Q: What surface of the target does this antibody cover?

A: The target is a protein-glutamate methylesterase from Salinisphaera, possibly a single domain of it. The modelled site spans helices, loops and short stretches of strand toward the C-terminus, together with the N-terminal tail. All structures and binding effects here are computed, and however believable they seem, none has been measured.

Q: The target sequence is: MSESGYAALAIGGSAGSLEVLCGILEGLVSPTRLAVVVCLHTASREIGELCTVLSRHSALPVIEAQESAAVAPNQVHVAGGGYHLLVERAATFALCAGPRIQYARPSIDVLFESMADTYRRRLAGMLLSGANGDGAAGLRAIHRLGGLTIVQSPETASAPEMPQAALKLFAPDRQNTPDQLIDAVRGISRLAR

The starting antibody Fv is: VH: QVQLQQSGPRLVRPSQTLSLTCAISGDSISNTVYTWSWIRQSPSRGLEWLGRTEYDGEPYNKYAVSVESRITVNPDTSRNQFTLQLNSVTPEDTALYYCARPLGPGQSKNALAYWGQGTLVTVSS VL: QSALTQPASVSGSPGQSITISCTGTSSEVENMDSVHWYQQHPDKAPKVLLYEDSKRPSGVSSRFSGSKSGNTASLTISGLQAEDQADYHCQSINFFGSLVFGGGTKLTVL

The two are predicted to dock like this:
Amino acid sequence: MSESGYAALAIGGSAGSLEVLCGILEGLVSPTRLAVVVCLHTASREIGELCTVLSRHSALPVIEAQESAAVAPNQVHVAGGGYHLLVERAATFALCAGPRIQYARPSIDVLFESMADTYRRRLAGMLLSGANGDGAAGLRAIHRLGGLTIVQSPETASAPEMPQAALKLFAPDRQNTPDQLIDAVRGISRLAR
Amino acid sequence: QVQLQQSGPRLVRPSQTLSLTCAISGDSISNTVYTWSWIRQSPSRGLEWLGRTEYDGEPYNKYAVSVESRITVNPDTSRNQFTLQLNSVTPEDTALYYCARPLGPGQSKNALAYWGQGTLVTVSS
Amino acid sequence: QSALTQPASVSGSPGQSITISCTGTSSEVENMDSVHWYQQHPDKAPKVLLYEDSKRPSGVSSRFSGSKSGNTASLTISGLQAEDQADYHCQSINFFGSLVFGGGTKLTVL
Repeated sequence: MSESGYAALAIGGSAGSLEVLCGILEGLVSPTRLAVVVCLHTASREIGELCTVLSRHSALPVIEAQESAAVAPNQVHVAGGGYHLLVERAATFALCAGPRIQYARPSIDVLFESMADTYRRRLAGMLLSGANGDGAAGLRAIHRLGGLTIVQSPETASAPEMPQAALKLFAPDRQNTPDQLIDAVRGISRLAR
Repeated sequence: QVQLQQSGPRLVRPSQTLSLTCAISGDSISNTVYTWSWIRQSPSRGLEWLGRTEYDGEPYNKYAVSVESRITVNPDTSRNQFTLQLNSVTPEDTALYYCARPLGPGQSKNALAYWGQGTLVTVSS
Repeated sequence: QSALTQPASVSGSPGQSITISCTGTSSEVENMDSVHWYQQHPDKAPKVLLYEDSKRPSGVSSRFSGSKSGNTASLTISGLQAEDQADYHCQSINFFGSLVFGGGTKLTVL
């Protein structure tokens, strides 16, 4: 605990996740050494509009993740549509035109797997409400590489398929209600290093 | 029925390695939805979680910060068991040691439902 | 010190109800995740009594109930019986993924 803190928080969701995500972003402390990266299945929304909505709820700046840009602390980075977002070992963003995963590009699994390889035990991952299993394997990859893993409690999710898929694959560290997710983010951002 | 049977020495000298085994029956160490934990209990510290292992082709471990530099937990899939090794022990490591598994799929994975019988390990010269 | 604080002891007479509290006292458990409760009789391993704040495993009497509000969880034993005399432990998980236990509460049935 005192020897290391989290460097990054990865958040994934789809159907029913926006309101919960807005609450989570309100829980962030500012300033923080935490870098936050968000992947929502946003095929039905322009990314600029999404960033505007999230910015109203976040104490941290919210921007679209840009290819080759640093994964910066004290900032929320949002995956844009059309490409998969990855984080390379130098803690920089990359974009990839691979096939859709469970009808999604960007894919939560792709983001989470790349971040897990980069941040290892300094990564926390959260998987929210969503209508398919994208993100479950990625969250397990975070877990296998020593990161903290959190799912939204399925009974609180309007689309429980996504957190349920993770629970079917492995034992995430926490199952949290929306209010507990807000408090977890506050704690993670406060203790970030 | 799931049963956890512990074995190992009950007396260990300071600076040596404490080593315990937990044999599993009625379940498999290879079941990826479970974590397999070691816990100890002493009058001064109460119940103290030490660490866990899970196995999915390779072991995946997490340890309590207080013992992280000295502890190893190893699954043994061929014998359906897992072990605790705690290096460089001192008298403060004297405790009743338990292995445990959580409730099961679809229930809280952090609630420990199945416990071994306990092994009192004394560290003294 | 424990990250979860319990009273050291409580007592009650047969037929009464008693409540044992469990409060997160460390920044690592500021908003406690789900809280689990264990009953432990002398010379025996702990037995899960409640999980996820209030759920009972098969075989646990409905006399045992639980709740959580904010950073405090409560175990209530109604219709107290002599065999309820035991140690009771609460448990949660901290922000770093470690399981944490309360210090335990000795229940005496008078």

How do we refer to their residues?

A: HC and LC mark the antibody's heavy and light chains. Numbering runs sequentially along each chain and follows no antibody scheme. Each design is compared with the best design so far, initially the starting Fv.

Q: What does LC Asp33Tyr do in CDR-L1?

A: The starting Fv cannot be placed reliably on the target, so the partners of its residues, this aspartate included, are unknown. The mutation is predicted to diminish binding. The variant's position is just as uncertain, but losing the charge or adding a ring could be responsible.

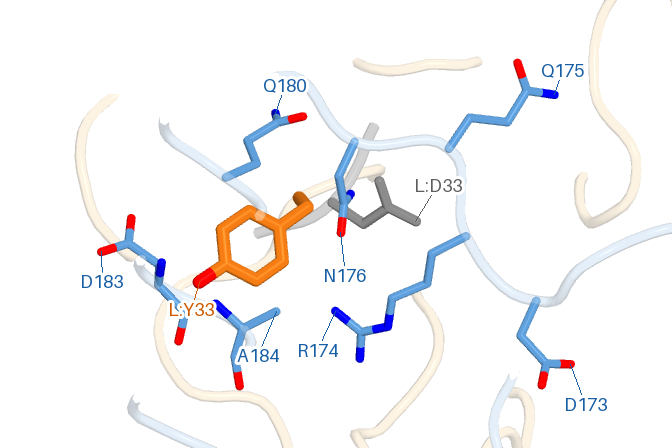
LC Asp33Tyr is shown with the old side chain in gray, the new one in orange, and target residues including Arg174, Asn176 and Gln180 in blue. Here and below, any dashes link polar atoms that lie close in one sampled model; some don't hold up in repeat predictions, and the text doesn't count them.

Q: And LC Glu28Asp, in the same loop?

A: This shortens an acid with no known partner, and predicted affinity stays about the same. The aspartate only grazes target Leu191, which suggests that its length matters little. The mutation is not kept.

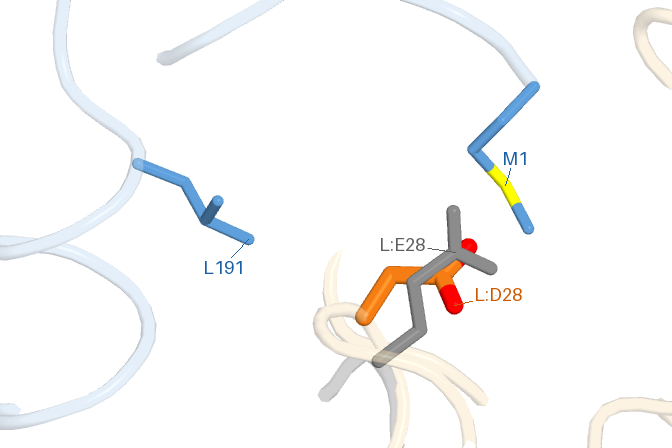
LC Glu28Asp appears with target Met1 and Leu191.

Q: What about reversing a charge with LC Asp33Lys?

A: This design is expected to be a weaker binder, and it has no dependable placement. Since tyrosine and lysine both fall short, the position probably favors a small acidic side chain.

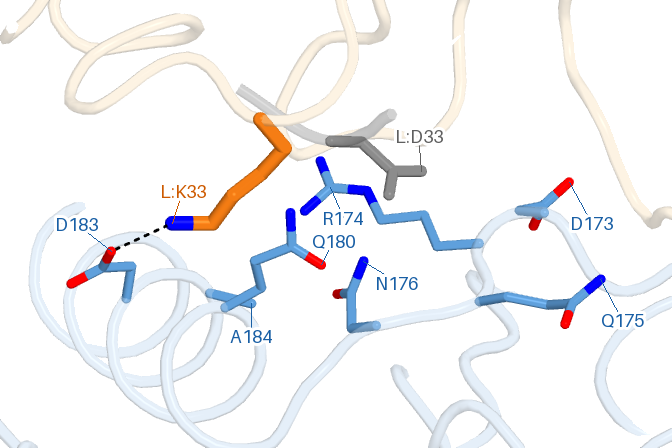
LC Asp33Lys is drawn with target residues including Asp173, Arg174 and Asp183.

Q: How does HC Glu54Lys, a reversal in CDR-H2, fare?

A: Predicted affinity decreases. No contacts can be assigned before or after, so a preference for negative charge here is only an inference.

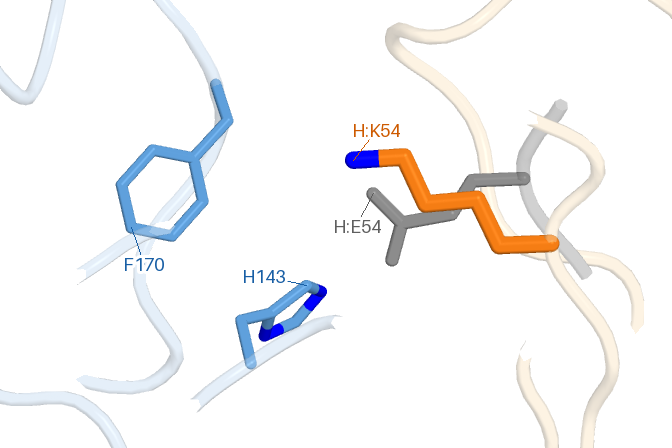
HC Glu54Lys is shown with target His143 and Phe170.

Q: HC Asp56Glu keeps the charge in that loop and adds a methylene. What happens?

A: It is predicted to be damaging. The geometry is unresolved, but charge alone seems insufficient: the carboxylate may need to sit at a particular distance from the backbone.

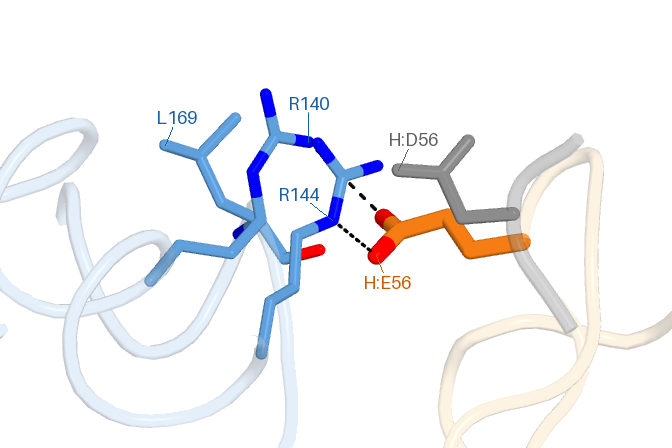
HC Asp56Glu appears with target Arg140, Arg144 and Leu169.

Q: What of HC Tyr60Trp, also in CDR-H2?

A: Exchanging these aromatics is predicted to destabilize the complex. Tryptophan is bulkier and lacks the hydroxyl, and without a trustworthy structure either difference could be the cause.

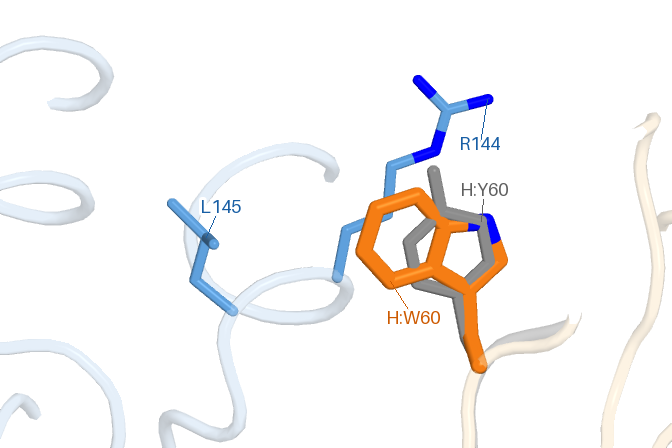
HC Tyr60Trp is drawn with target Arg144 and Leu145.

Q: Moving to CDR-L3, what does LC Ile93Glu do?

A: Replacing this branched hydrocarbon with an acid is predicted to diminish binding. Its contacts are unclear, though a charge would be costly if the position has to shed water on binding.

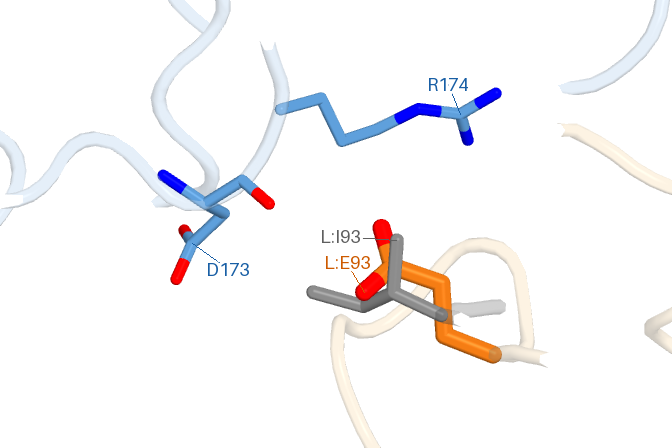
LC Ile93Glu is shown with target Asp173 and Arg174.

Q: And LC Gly97Tyr, further along that loop?

A: Predicted affinity drops, and the antibody's orientation remains uncertain. Glycine takes little room and allows unusual backbone angles, so tyrosine might crowd or reshape the loop.

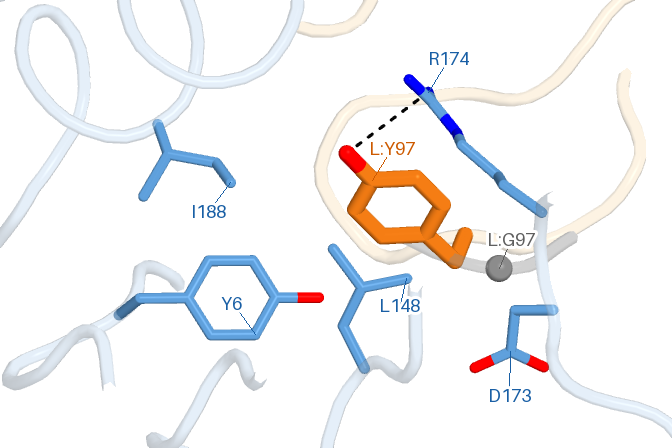
LC Gly97Tyr appears with target residues including Tyr6, Leu148 and Ile188.

Q: What follows from LC Phe95Arg, also in CDR-L3?

A: A nonpolar ring gives way to a long cation, and the result is expected to be a weaker binder. The position may prefer a hydrophobic residue, though there are no reliable contacts to confirm it.

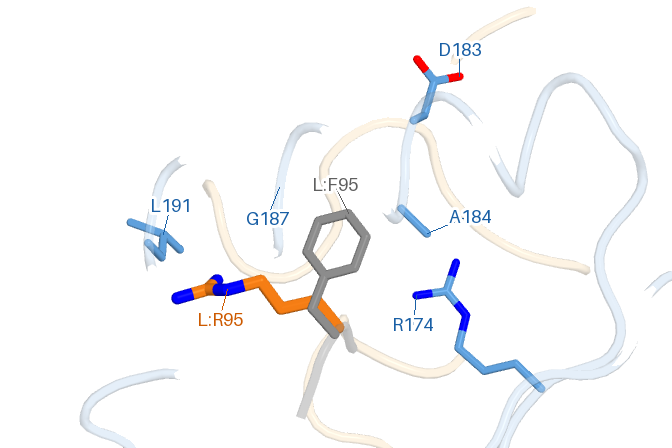
LC Phe95Arg is drawn with target residues including Arg174, Asp183 and Leu191.

Q: Back in CDR-H2, how about HC Tyr60Asp?

A: This is predicted to be damaging, with no settled structure to explain why. As neither a larger aromatic nor a small acid substitutes, tyrosine's combination of ring and hydroxyl may be what counts.

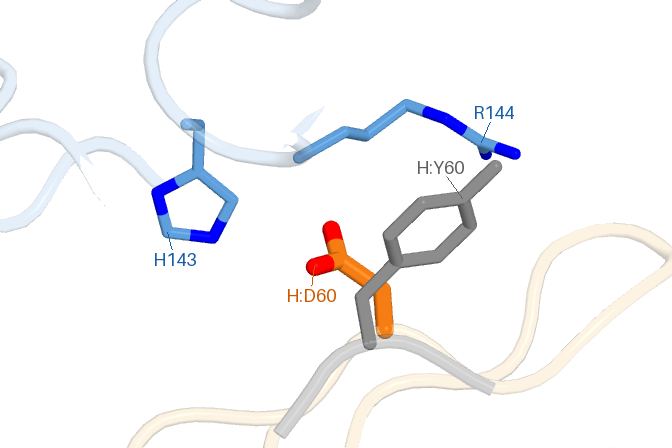
HC Tyr60Asp is shown with target His143 and Arg144.

Q: LC Ile93Phe keeps that position nonpolar. What is the prediction?

A: The mutation is predicted to destabilize the complex, whose arrangement stays unclear. Taken with the glutamate result, this suggests that isoleucine's size and shape matter along with its hydrophobicity.

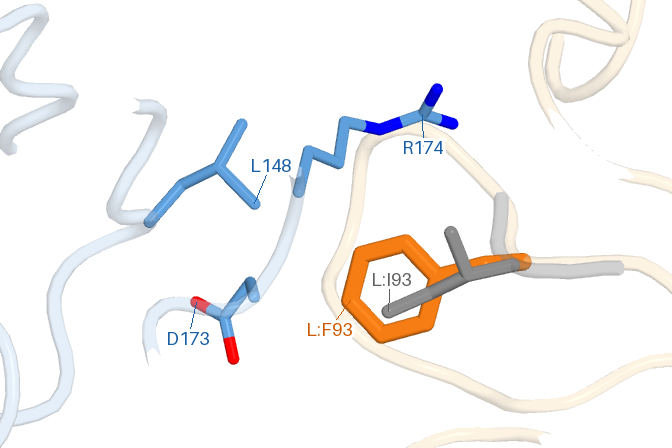
LC Ile93Phe appears with target Leu148, Asp173 and Arg174.

Q: What about LC Ser34His in CDR-L1?

A: The serine has no assignable partner, and its replacement is predicted to be tolerated, with little change either way. Histidine brushes target Gln175 and Gln180, probably too lightly to add anything. Serine stays.

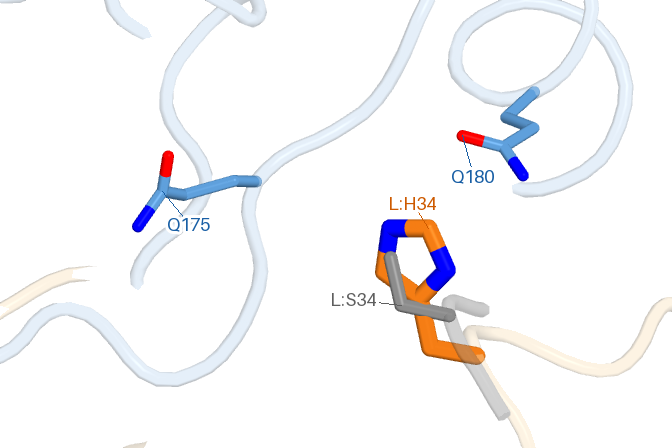
LC Ser34His is drawn with target Gln175 and Gln180.

Q: How does LC Gly97Glu compare with the starting Fv?

A: Predicted affinity decreases, and no clear binding geometry emerges. An acid and an aromatic both do worse than glycine, consistent with a need for its smallness or flexibility.

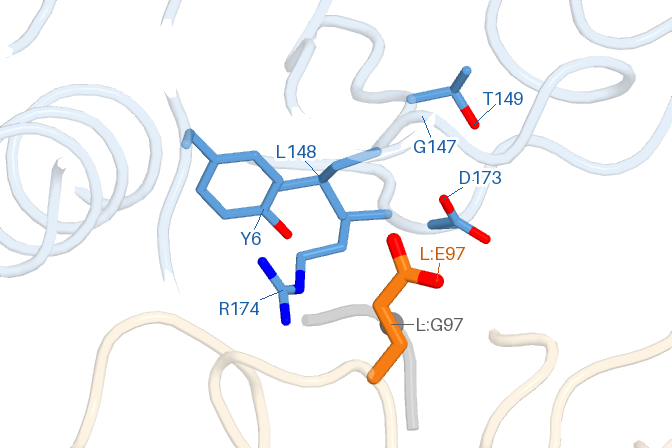
LC Gly97Glu is shown with target residues including Tyr6, Asp173 and Arg174.

Q: And LC Phe95Leu?

A: The phenylalanine's contacts are unknown. Leucine is predicted to boost binding greatly, making this the best design so far. The antibody now has a defined position: the leucine's backbone hydrogen-bonds to target Tyr6, while its side chain rests against Ala184, Gly187 and Leu191 on a target helix. Small alanine and glycine residues can leave a shallow nonpolar hollow on a helix, and leucine plausibly fits it better than a rigid ring or a charged arginine.

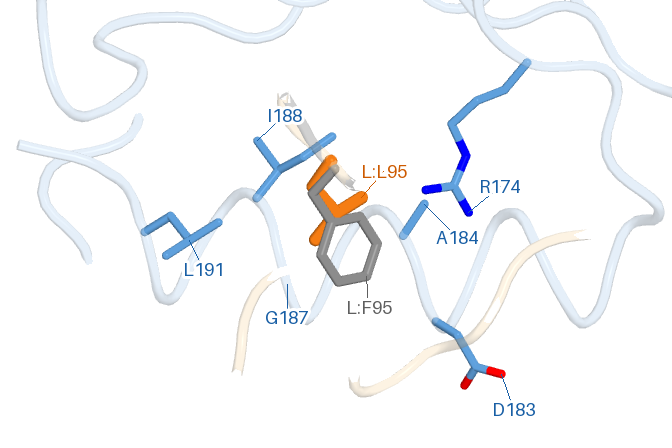
LC Phe95Leu appears with target residues including Ala184, Gly187 and Leu191.

Q: With LC Leu95 carried forward, what does LC Ser98Arg do?

A: This CDR-L3 serine makes no lasting contact with the target. The mutation is predicted to stabilize the complex, and it is kept. Arginine forms a salt bridge with target Glu3, and LC Phe96 now lies against that glutamate too. Engaging the target's N-terminal tail apparently outweighs the like charges brought together, with the arginine near target Arg121 and LC Glu28 near target Glu3.

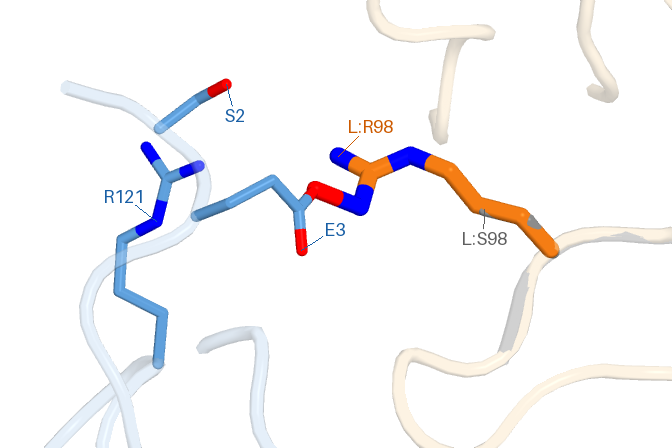
LC Ser98Arg is drawn with target Ser2, Glu3 and Arg121.

Q: On that design, what is the effect of LC Leu95Trp?

A: Leucine touches target Ala184, Gly187 and Leu191, with its backbone bonded to target Tyr6. The tryptophan design is expected to be a far weaker binder, so leucine stays. Tryptophan retains those contacts and also reaches target Arg174 and Asp183, while LC Glu28 is no longer close to target Glu3. The contacts alone do not explain the loss. Since phenylalanine and arginine also trail leucine, the site may accommodate large side chains poorly.

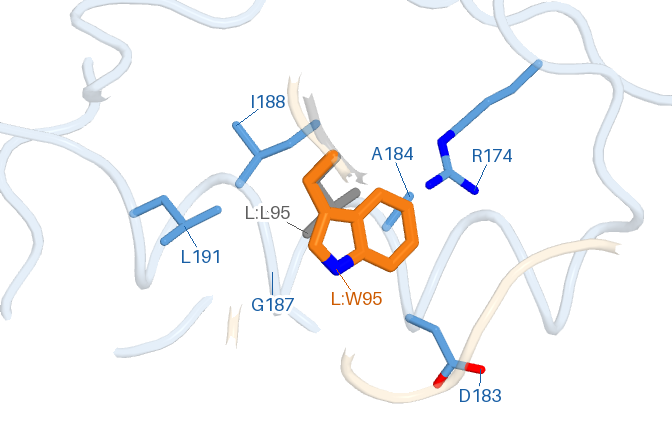
LC Leu95Trp is shown with target residues including Arg174, Asp183, Ala184 and Leu191.

Q: What about HC Lys109Asn, in CDR-H3?

A: The lysine sits against target Ala171. The mutation is predicted to be advantageous and is carried forward. Asparagine keeps the same contact. Elsewhere, HC Arg52 loses a hydrogen bond to target His143, and LC Glu52 is no longer near the like-charged target Glu155. These shifts give no clear explanation, although easing that repulsion, or removing an unpaired positive charge from the interface, may help.

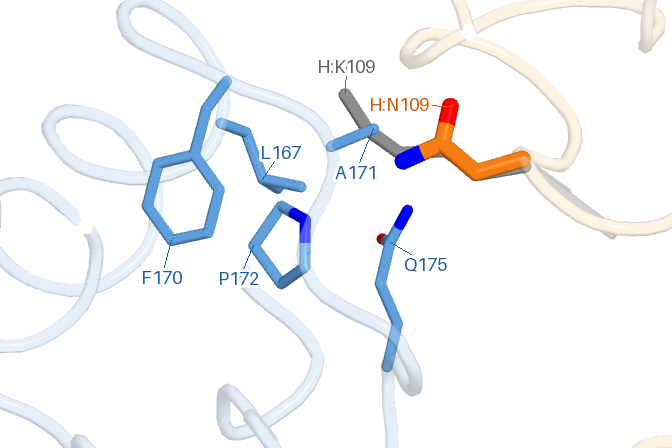
HC Lys109Asn appears with target residues including Phe170, Ala171 and Pro172.

Q: Which design is best overall?

A: It combines LC Phe95Leu/Ser98Arg with HC Lys109Asn. It is expected to be a far stronger binder than the starting Fv, and its interface is modelled with confidence.

Its sequence is: VH: QVQLQQSGPRLVRPSQTLSLTCAISGDSISNTVYTWSWIRQSPSRGLEWLGRTEYDGEPYNKYAVSVESRITVNPDTSRNQFTLQLNSVTPEDTALYYCARPLGPGQSNNALAYWGQGTLVTVSS VL: QSALTQPASVSGSPGQSITISCTGTSSEVENMDSVHWYQQHPDKAPKVLLYEDSKRPSGVSSRFSGSKSGNTASLTISGLQAEDQADYHCQSINLFGRLVFGGGTKLTVL

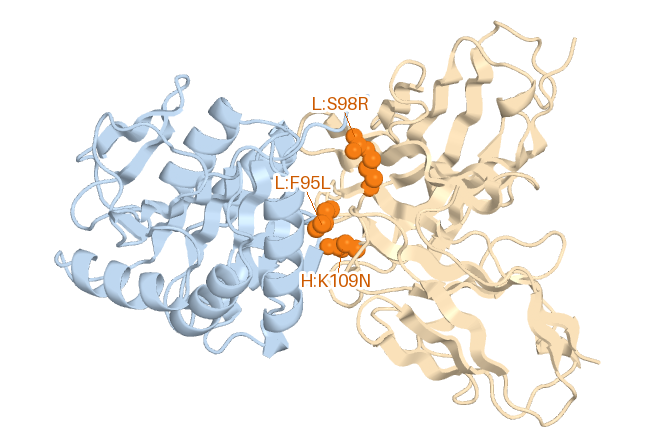
The whole final complex is shown with the target in pale blue, the binder in pale orange, and side chains that differ from the start as orange spheres.

Q: So what does this target want from a binder?

A: In CDR-L3, the predictions favor a medium-sized aliphatic residue at LC 95, against target Ala184, Gly187 and Leu191, and a long cation at LC 98 to reach target Glu3. Around them, LC Phe96 covers target Glu3, Tyr6 and Leu191, and LC Ile93 leans on target Asp173 and Arg174.

They also favor short acids facing the target's arginines. In the final model, LC Asp33 pairs with target Arg174 and hydrogen-bonds to target Asn176, while HC Asp56 pairs with target Arg140. HC Glu54 and HC Tyr60 rest against and hydrogen-bond to target His143 and Arg144, respectively. These contacts may explain the losses at those positions, if the starting Fv sits similarly. Target Asp173 takes a salt bridge from HC Arg52 and a backbone hydrogen bond from HC Asn110, and neutral asparagine is preferred to lysine at HC 109.

The predictions argue against large side chains at LC 95, an acid or aromatic at LC 93 or LC 97, and giving up the acids at LC 33 and HC 54. Even conservative-looking swaps, such as lengthening HC Asp56 or enlarging HC Tyr60, are expected to weaken binding.